Student: Which surface of the target, a response regulator receiver domain-containing protein, does this nanobody cover?

Target sequence: MIYAVLAAKDKQTFEKMAGVLQQSPMDIQWTDTGKSVLERISRAGEKGEKIDLVIMDETLADMTGRELVEQVTMTSPMTSCVAVSTLSADEFHETYEGYGVLMQLPPAPDAESGEKLVAILKKLNLIVI

Starting nanobody: QVQLQESGGGTVQPGGSLKLSCSAAPEIFSRFGIVGWFRQAPGQEREFVAGINLKRDKTYYADSVKGRFTISRDNAMNAVYLQMNSVKAEDTAVYYCAARGKDVEYVGFGLYVYWGQGTQVTVSS

Modelled complex:
Amino acid sequence: MIYAVLAAKDKQTFEKMAGVLQQSPMDIQWTDTGKSVLERISRAGEKGEKIDLVIMDETLADMTGRELVEQVTMTSPMTSCVAVSTLSADEFHETYEGYGVLMQLPPAPDAESGEKLVAILKKLNLIVI
Amino acid sequence: QVQLQESGGGTVQPGGSLKLSCSAAPEIFSRFGIVGWFRQAPGQEREFVAGINLKRDKTYYADSVKGRFTISRDNAMNAVYLQMNSVKAEDTAVYYCAARGKDVEYVGFGLYVYWGQGTQVTVSS
Repeated sequence: MIYAVLAAKDKQTFEKMAGVLQQSPMDIQWTDTGKSVLERISRAGEKGEKIDLVIMDETLADMTGRELVEQVTMTSPMTSCVAVSTLSADEFHETYEGYGVLMQLPPAPDAESGEKLVAILKKLNLIVI
Repeated sequence: QVQLQESGGGTVQPGGSLKLSCSAAPEIFSRFGIVGWFRQAPGQEREFVAGINLKRDKTYYADSVKGRFTISRDNAMNAVYLQMNSVKAEDTAVYYCAARGKDVEYVGFGLYVYWGQGTQVTVSS
């Protein structure tokens, strides 16, 4: 079971991708701020629980997705990040290098995006089917 | 299996200084993207203290230690250090280092989290 938080200003942003992700053993929570993501991670840690994955839109209500990636990876090394970005592949790599981000997502990610993410999670042995 | 080694813990008086070290074998250290220090006092959860992104040479600190602690690295020694100055009673804890891999795409690995065994820091008057 993977515990995931999907963060976007608009709940509908990840709806199509989430439909594919839910076909895997994944518990999905939604929020619209980076602050809420960080609070959920902290609260889970206090209980000896975990947040395995954060998927964030490029811009949240209170911060950018890039700022959130930095905060999550620096304070919760057990948590993986997947980020939406309009950058080219080369620019994304340069901007996110060193944080161990799993993949880049296009804006308004769709079912294909979900399939690619599931494939990466399987390759990394984060999903057992 | 121990892959990170913390050292430098001990007893120190309030206002004093202590330097912690976190090291690994060269082949393991070269895979690190982020190294962080965490601490856990009795009856409390493990909390973030300081971190460094080794690729970008960027440092981060918890508000409680900002201005008193400094994180640094020495690539020749395959080590990251935590310089603790102006220590307080509330800094008493077991200090752990942890590391995260630098990139999935370039190193051909999944996400690693390496943890040390911890080193005790005791601030007593």

Tutor: Mainly the target's helix from Glu70 to Thr75, the following loop with Pro77 and Met78, and another loop around Tyr99. Numbering is sequential along each chain, without an antibody scheme. All structures and binding outcomes here are computed estimates, not measurements.

Student: The first trial gives the binder tyrosine in place of Gly51, lysine in place of Asn53 and tyrosine in place of Lys102. What happens?

Tutor: Computed binding goes down, so the starting design remains the baseline, our best so far. In it, Gly51 grazes target Met74, Asn53 hydrogen-bonds to target Tyr99, and Lys102 pairs backbones with target Gly98. The variant cannot be placed reliably, leaving the cause unclear.

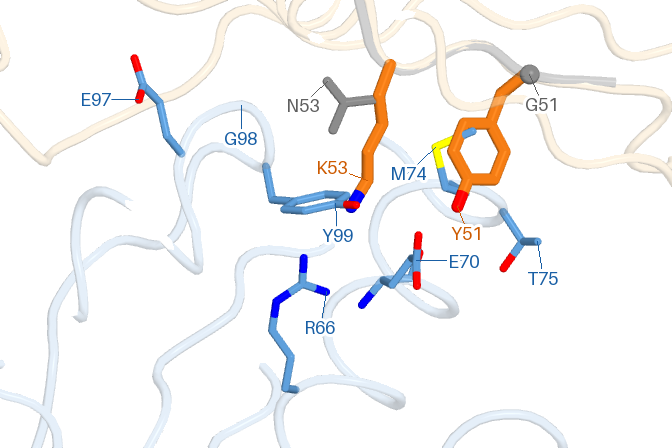
Lysine in place of Asn53 and tyrosine in place of Gly51, overlaid on the baseline pose near target Met74 and Tyr99, with old side chains gray, new ones orange and target residues blue. Each close-up shows one of several predicted models, with close polar atoms joined by dashes; the discussion ignores those that don't recur across predictions.

Student: What about asparagine in place of Arg100, glutamine in place of Leu111 and aspartate in place of Val113?

Tutor: That design is predicted to bind far worse, and its pose is uncertain. In the baseline, Arg100 hydrogen-bonds to the backbone of target Pro77 and Thr79, while Val113 rests against target Pro77 and Met78. Asparagine may be too short, and aspartate too polar for that greasy patch.

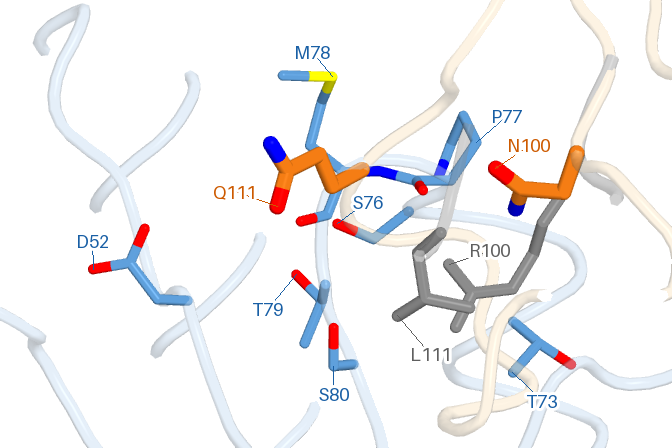
Asparagine in place of Arg100 and glutamine in place of Leu111, overlaid on the baseline pose near target Pro77, Met78 and Thr79.

Student: And isoleucine in place of Arg56, alone?

Tutor: Computed binding rises sharply, making this the baseline. Arg56 bonds to the target's backbone but lies near the like charge of target Arg66. Isoleucine only brushes target Arg66 and Tyr99. Binder Asn53 and Lys55 settle against target Gly98, though Lys55 loses its salt bridge to target Glu97. Relief of repulsion plausibly outweighs the lost bonds in this setting.

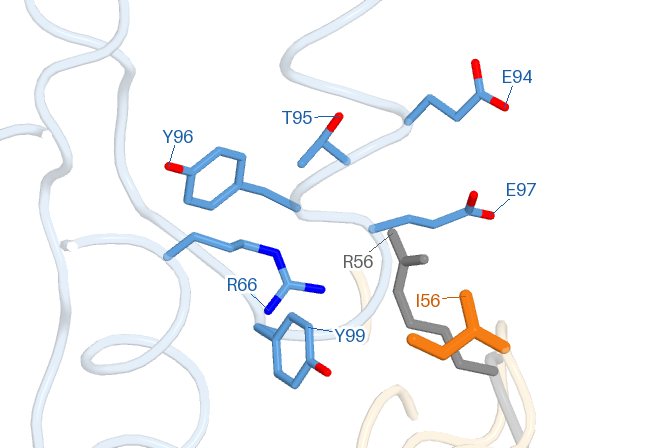
Isoleucine in place of Arg56, beside target Arg66, Glu97 and Tyr99.

Student: Next come threonine in place of Gly51, aspartate in place of Gly108 and glutamine in place of Leu111.

Tutor: They are expected to enhance affinity, and all three join the baseline. Thr51 lies against target Met74 and hydrogen-bonds to its backbone, a good use of a small side chain with both methyl and hydroxyl groups. The binder's Lys55 salt bridge also returns. The other two edits make no steady contact, so threonine is the likeliest contributor, though it is not isolated.

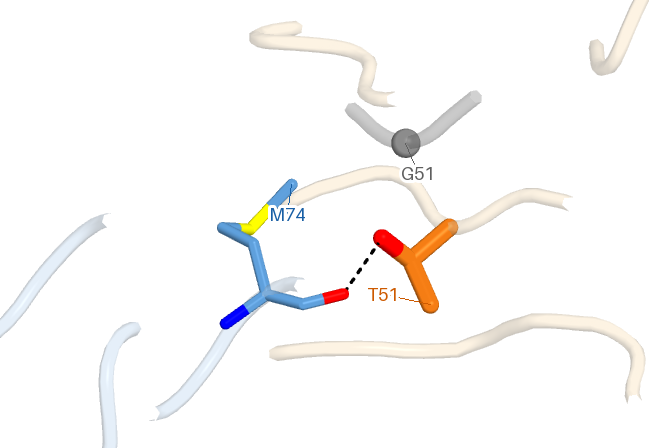
Threonine in place of Gly51, beside target Met74.

Student: How do isoleucine in place of Thr51, proline in place of Val104 and phenylalanine in place of Tyr112 fare?

Tutor: Computed binding falls steeply, and the pose shifts. Ile51 still touches target Met74 but loses the hydrogen bond. Position 104 moves from target Leu102 to His93, and position 112 leaves target Gly100, Leu102 and Leu124 for Pro77 and Met78. Any of the edits could drive that rearrangement.

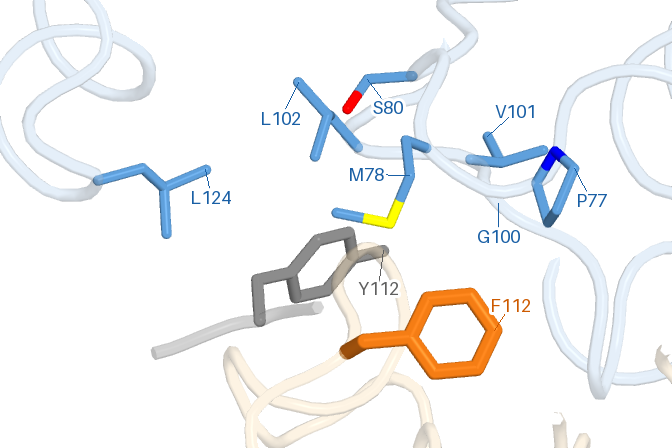
Phenylalanine in place of Tyr112, with target Pro77, Met78, Gly100 and Leu124.

Student: What does isoleucine in place of Tyr112 do by itself?

Tutor: Predicted affinity is about the same, so the baseline stays. Isoleucine loses the hydrogen bond to target Gly100's backbone but still touches that residue and target Leu124. Nonpolar contact seems sufficient here.

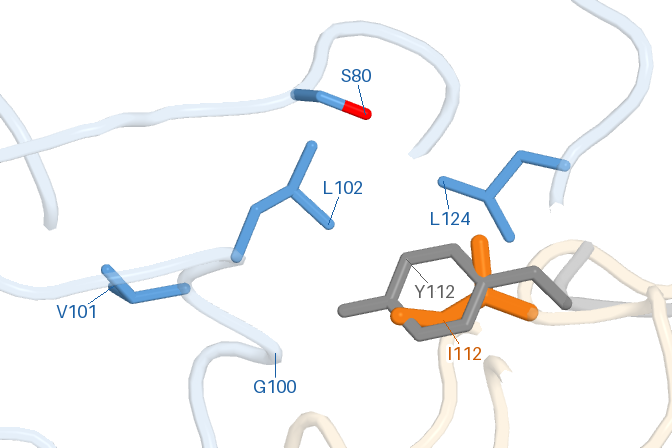
Isoleucine in place of Tyr112, near target Gly100, Leu102 and Leu124.

Student: Suppose the binder has leucine in place of Gly33, arginine in place of Tyr60 and serine in place of Asp103.

Tutor: That is expected to reduce affinity greatly. Tyr60 normally lies along the target helix, hydrogen-bonding to its Glu70, while Gly33 skims target Gly98 and Asp103 bonds to target His93. Losing the ring or crowding the loop could hurt, but there is no dependable pose to tell us.

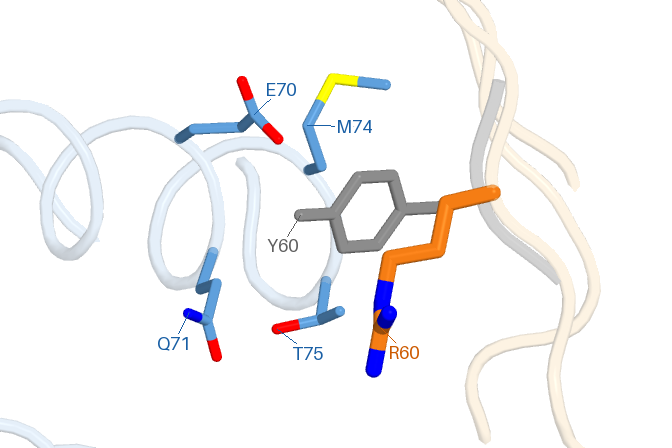
Arginine in place of Tyr60, overlaid on the baseline pose by target Glu70, Gln71, Met74 and Thr75.

Student: And glutamate in place of Gly101, phenylalanine in place of Asp103 and leucine in place of Tyr112?

Tutor: Computed binding hardly moves, and none is kept. Glu101, like glycine, only grazes the target. Phe103 trades a hydrogen bond to target His93 for contact with target His93 and Glu97, and Leu112 still reaches target Leu124. These positions appear tolerant.

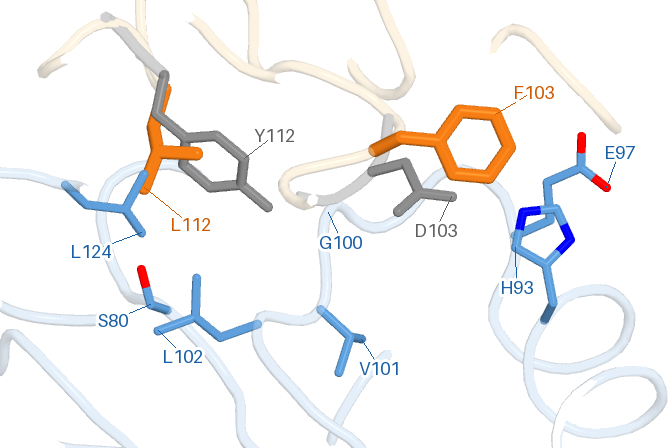
Leucine in place of Tyr112 and phenylalanine in place of Asp103, with target His93, Glu97 and Leu124.

Student: What follows from asparagine in place of Arg100, arginine in place of Gly101 and serine in place of Val104?

Tutor: The variant is predicted to bind much worse. In the baseline, Arg100 hydrogen-bonds to target Ser80 and the backbone of target Pro77, Tyr99 and Gly100. In the shifted pose, Asn100 bonds to target Gly98 instead, Ser104 bonds to target His93, and Arg101 finds no steady partner. Losing the Arg100 network is a likely cause.

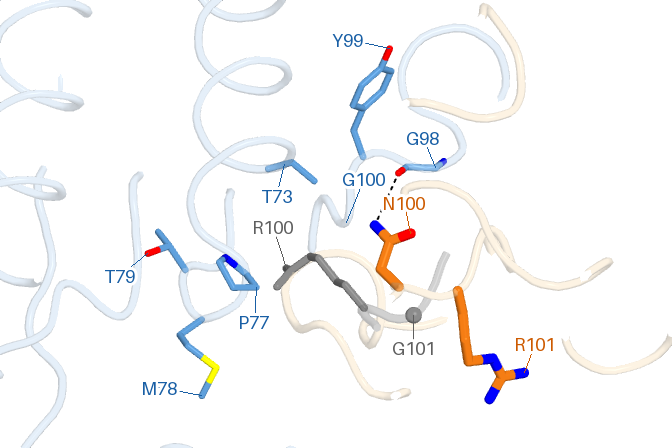
Asparagine in place of Arg100 and arginine in place of Gly101, near target Pro77, Gly98 and Tyr99.

Student: Another trial combines asparagine in place of Arg100, threonine in place of Lys102 and glutamate in place of Tyr112.

Tutor: Computed binding drops a long way. Asn100 and Thr102 scarcely reach the target, losing the bonds to its backbone. Glu112 bonds to target Ser80 but gives up target Leu102 and Leu124, whose hydrocarbon side chains probably suit a charge poorly.

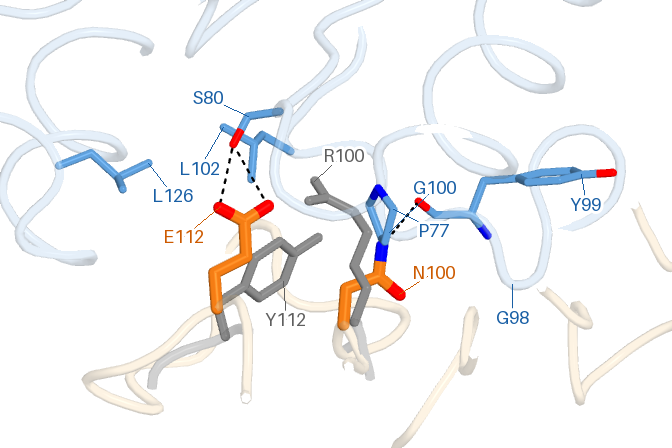
Asparagine in place of Arg100 and glutamate in place of Tyr112, with target Pro77, Ser80 and Gly100.

Student: What of alanine in place of Ile34, asparagine in place of Arg100 and phenylalanine in place of Tyr112?

Tutor: A large loss of affinity is predicted, with no trustworthy pose. Ile34 normally nestles among target Thr73, Met74 and Tyr99. Alanine would fill less of that space, but its effect cannot be separated from the other edits.

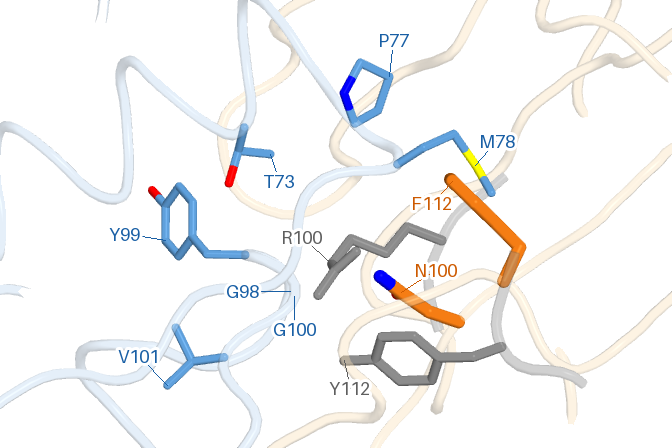
Asparagine in place of Arg100 and phenylalanine in place of Tyr112, overlaid on the baseline pose near target Pro77, Met78 and Tyr99.

Student: How about histidine in place of Lys58, asparagine in place of Lys102 and histidine in place of Asp103?

Tutor: Computed binding stays roughly level, and the baseline stands. His58 replaces a salt bridge to target Glu70 with a hydrogen bond. Asn102 bonds to target Glu97 and Gly98 instead of Gly100, while His103 loses the bond to target His93. The polar exchanges may balance out.

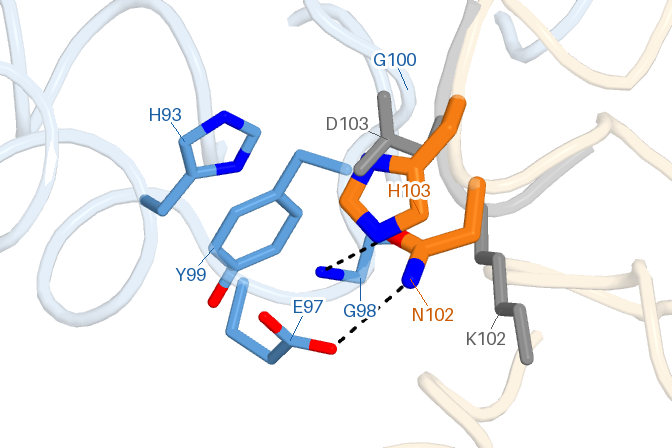
Asparagine in place of Lys102 and histidine in place of Asp103, near target His93, Glu97 and Gly98.

Student: And serine in place of Ile34, serine in place of Ile56 and glycine in place of Val113?

Tutor: Together they are expected to reduce affinity severely. They remove hydrocarbon that covers target Met74, Tyr99 and Met78. Lost nonpolar burial is a reasonable guess, although the variant has no reliable placement.

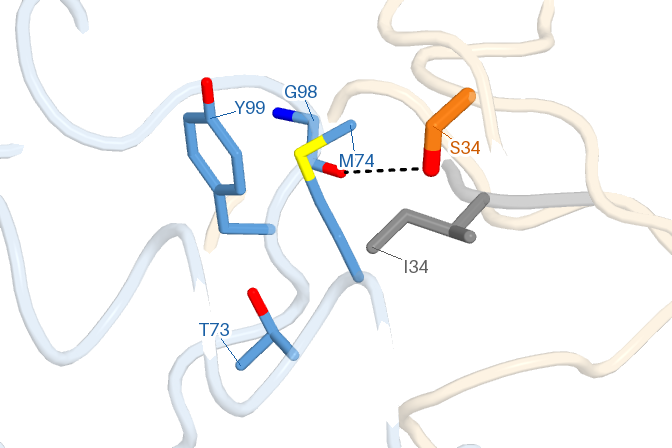
Serine in place of Ile34, with target Thr73, Met74 and Tyr99.

Student: What happens with arginine in place of Ile56, leucine in place of Gly101 and valine in place of Tyr112?

Tutor: This design is predicted to bind better and becomes the baseline. Leu101 pairs backbones with target Gly100, perhaps because leucine restrains the loop more than glycine does. Val112 keeps contact with target Leu124, and binder Phe38 gains target Met78. Arg56 recovers its bonds to the backbone of target Glu94, Thr95 and Glu97, still close to target Arg66. Since removing that arginine helps earlier, either its value depends on context or the other edits outweigh its cost.

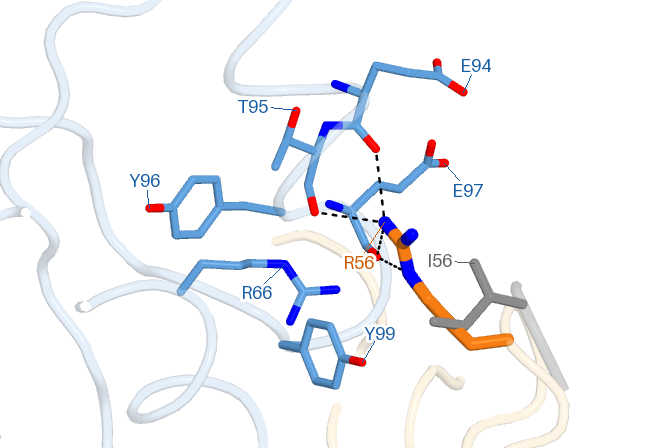
Arginine in place of Ile56, near target Arg66, Glu94, Thr95 and Glu97.

Student: What about asparagine in place of Gly110?

Tutor: Expected affinity is essentially unchanged, and the edit is not kept. Either residue merely skims target Lys123, Leu124 and Asn125, so little seems at stake.

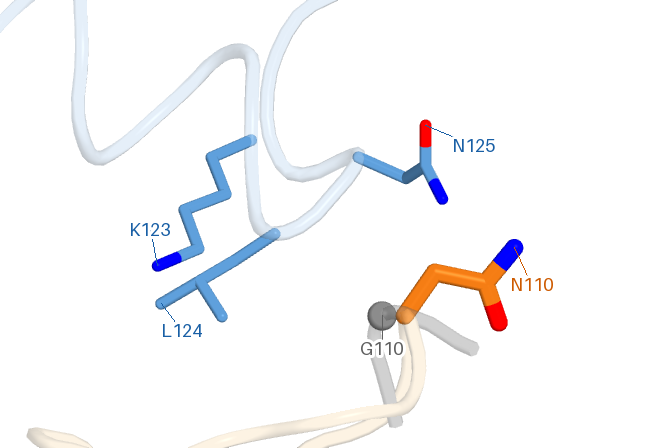
Asparagine in place of Gly110, beside target Lys123, Leu124 and Asn125.

Student: And glycine in place of Thr51, glycine in place of Asp57 and serine in place of Asp108?

Tutor: Computed binding goes down sharply. Gly51 loses the hydrogen bond and close fit with target Met74, and binder Arg56 slips off target Tyr99. Positions 57 and 108 have no steady contact before or after. That again points to threonine, though indirect effects of the others remain possible.

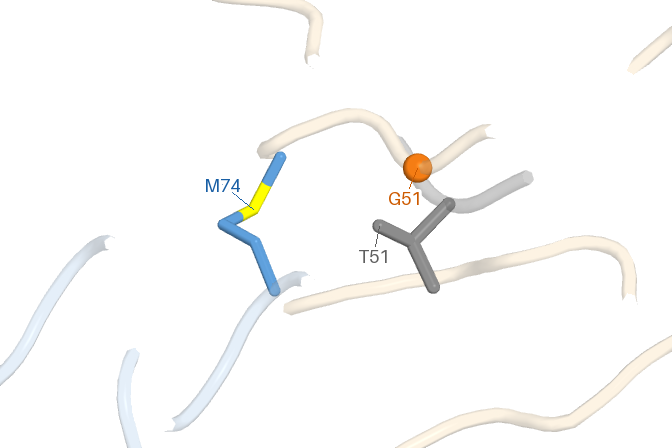
Glycine in place of Thr51, beside target Met74.

Student: Which design is best overall?

Tutor: The current baseline, which has a confidently modelled interface and is predicted to bind far better than the start. It carries Thr51, Leu101, Asp108, Gln111 and Val112, with the original Arg56 restored.

Its sequence: QVQLQESGGGTVQPGGSLKLSCSAAPEIFSRFGIVGWFRQAPGQEREFVATINLKRDKTYYADSVKGRFTISRDNAMNAVYLQMNSVKAEDTAVYYCAARLKDVEYVDFGQVVYWGQGTQVTVSS

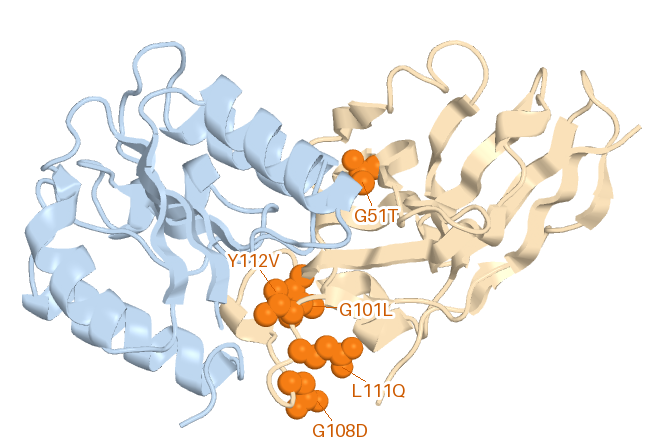
The whole final complex, with the target pale blue, the binder pale orange and side chains that differ from the start as orange spheres.

Student: So what does this target want from a binder?

Tutor: The predictions favor covering target Met74 with a hydrophobic Ile34, an aromatic Tyr60 and a small, hydrogen-bonding Thr51. They also favor a long hydrogen-bond donor, Arg100, reaching the target's loop backbones, with binder positions 101 and 102 pairing backbones alongside. At binder position 112, an aliphatic side chain against target Leu124 appears enough. Binder positions 58, 103 and 110 tolerate the changes seen in the level trials, while isoleucine or arginine can serve at 56, depending on context.

They disfavor shortening the binder's Arg100, shrinking its Ile34 or Val113, replacing its Tyr60 with arginine, and putting glycine or bulkier residues at its position 51. Those warnings come from combined edits, so each is an inference.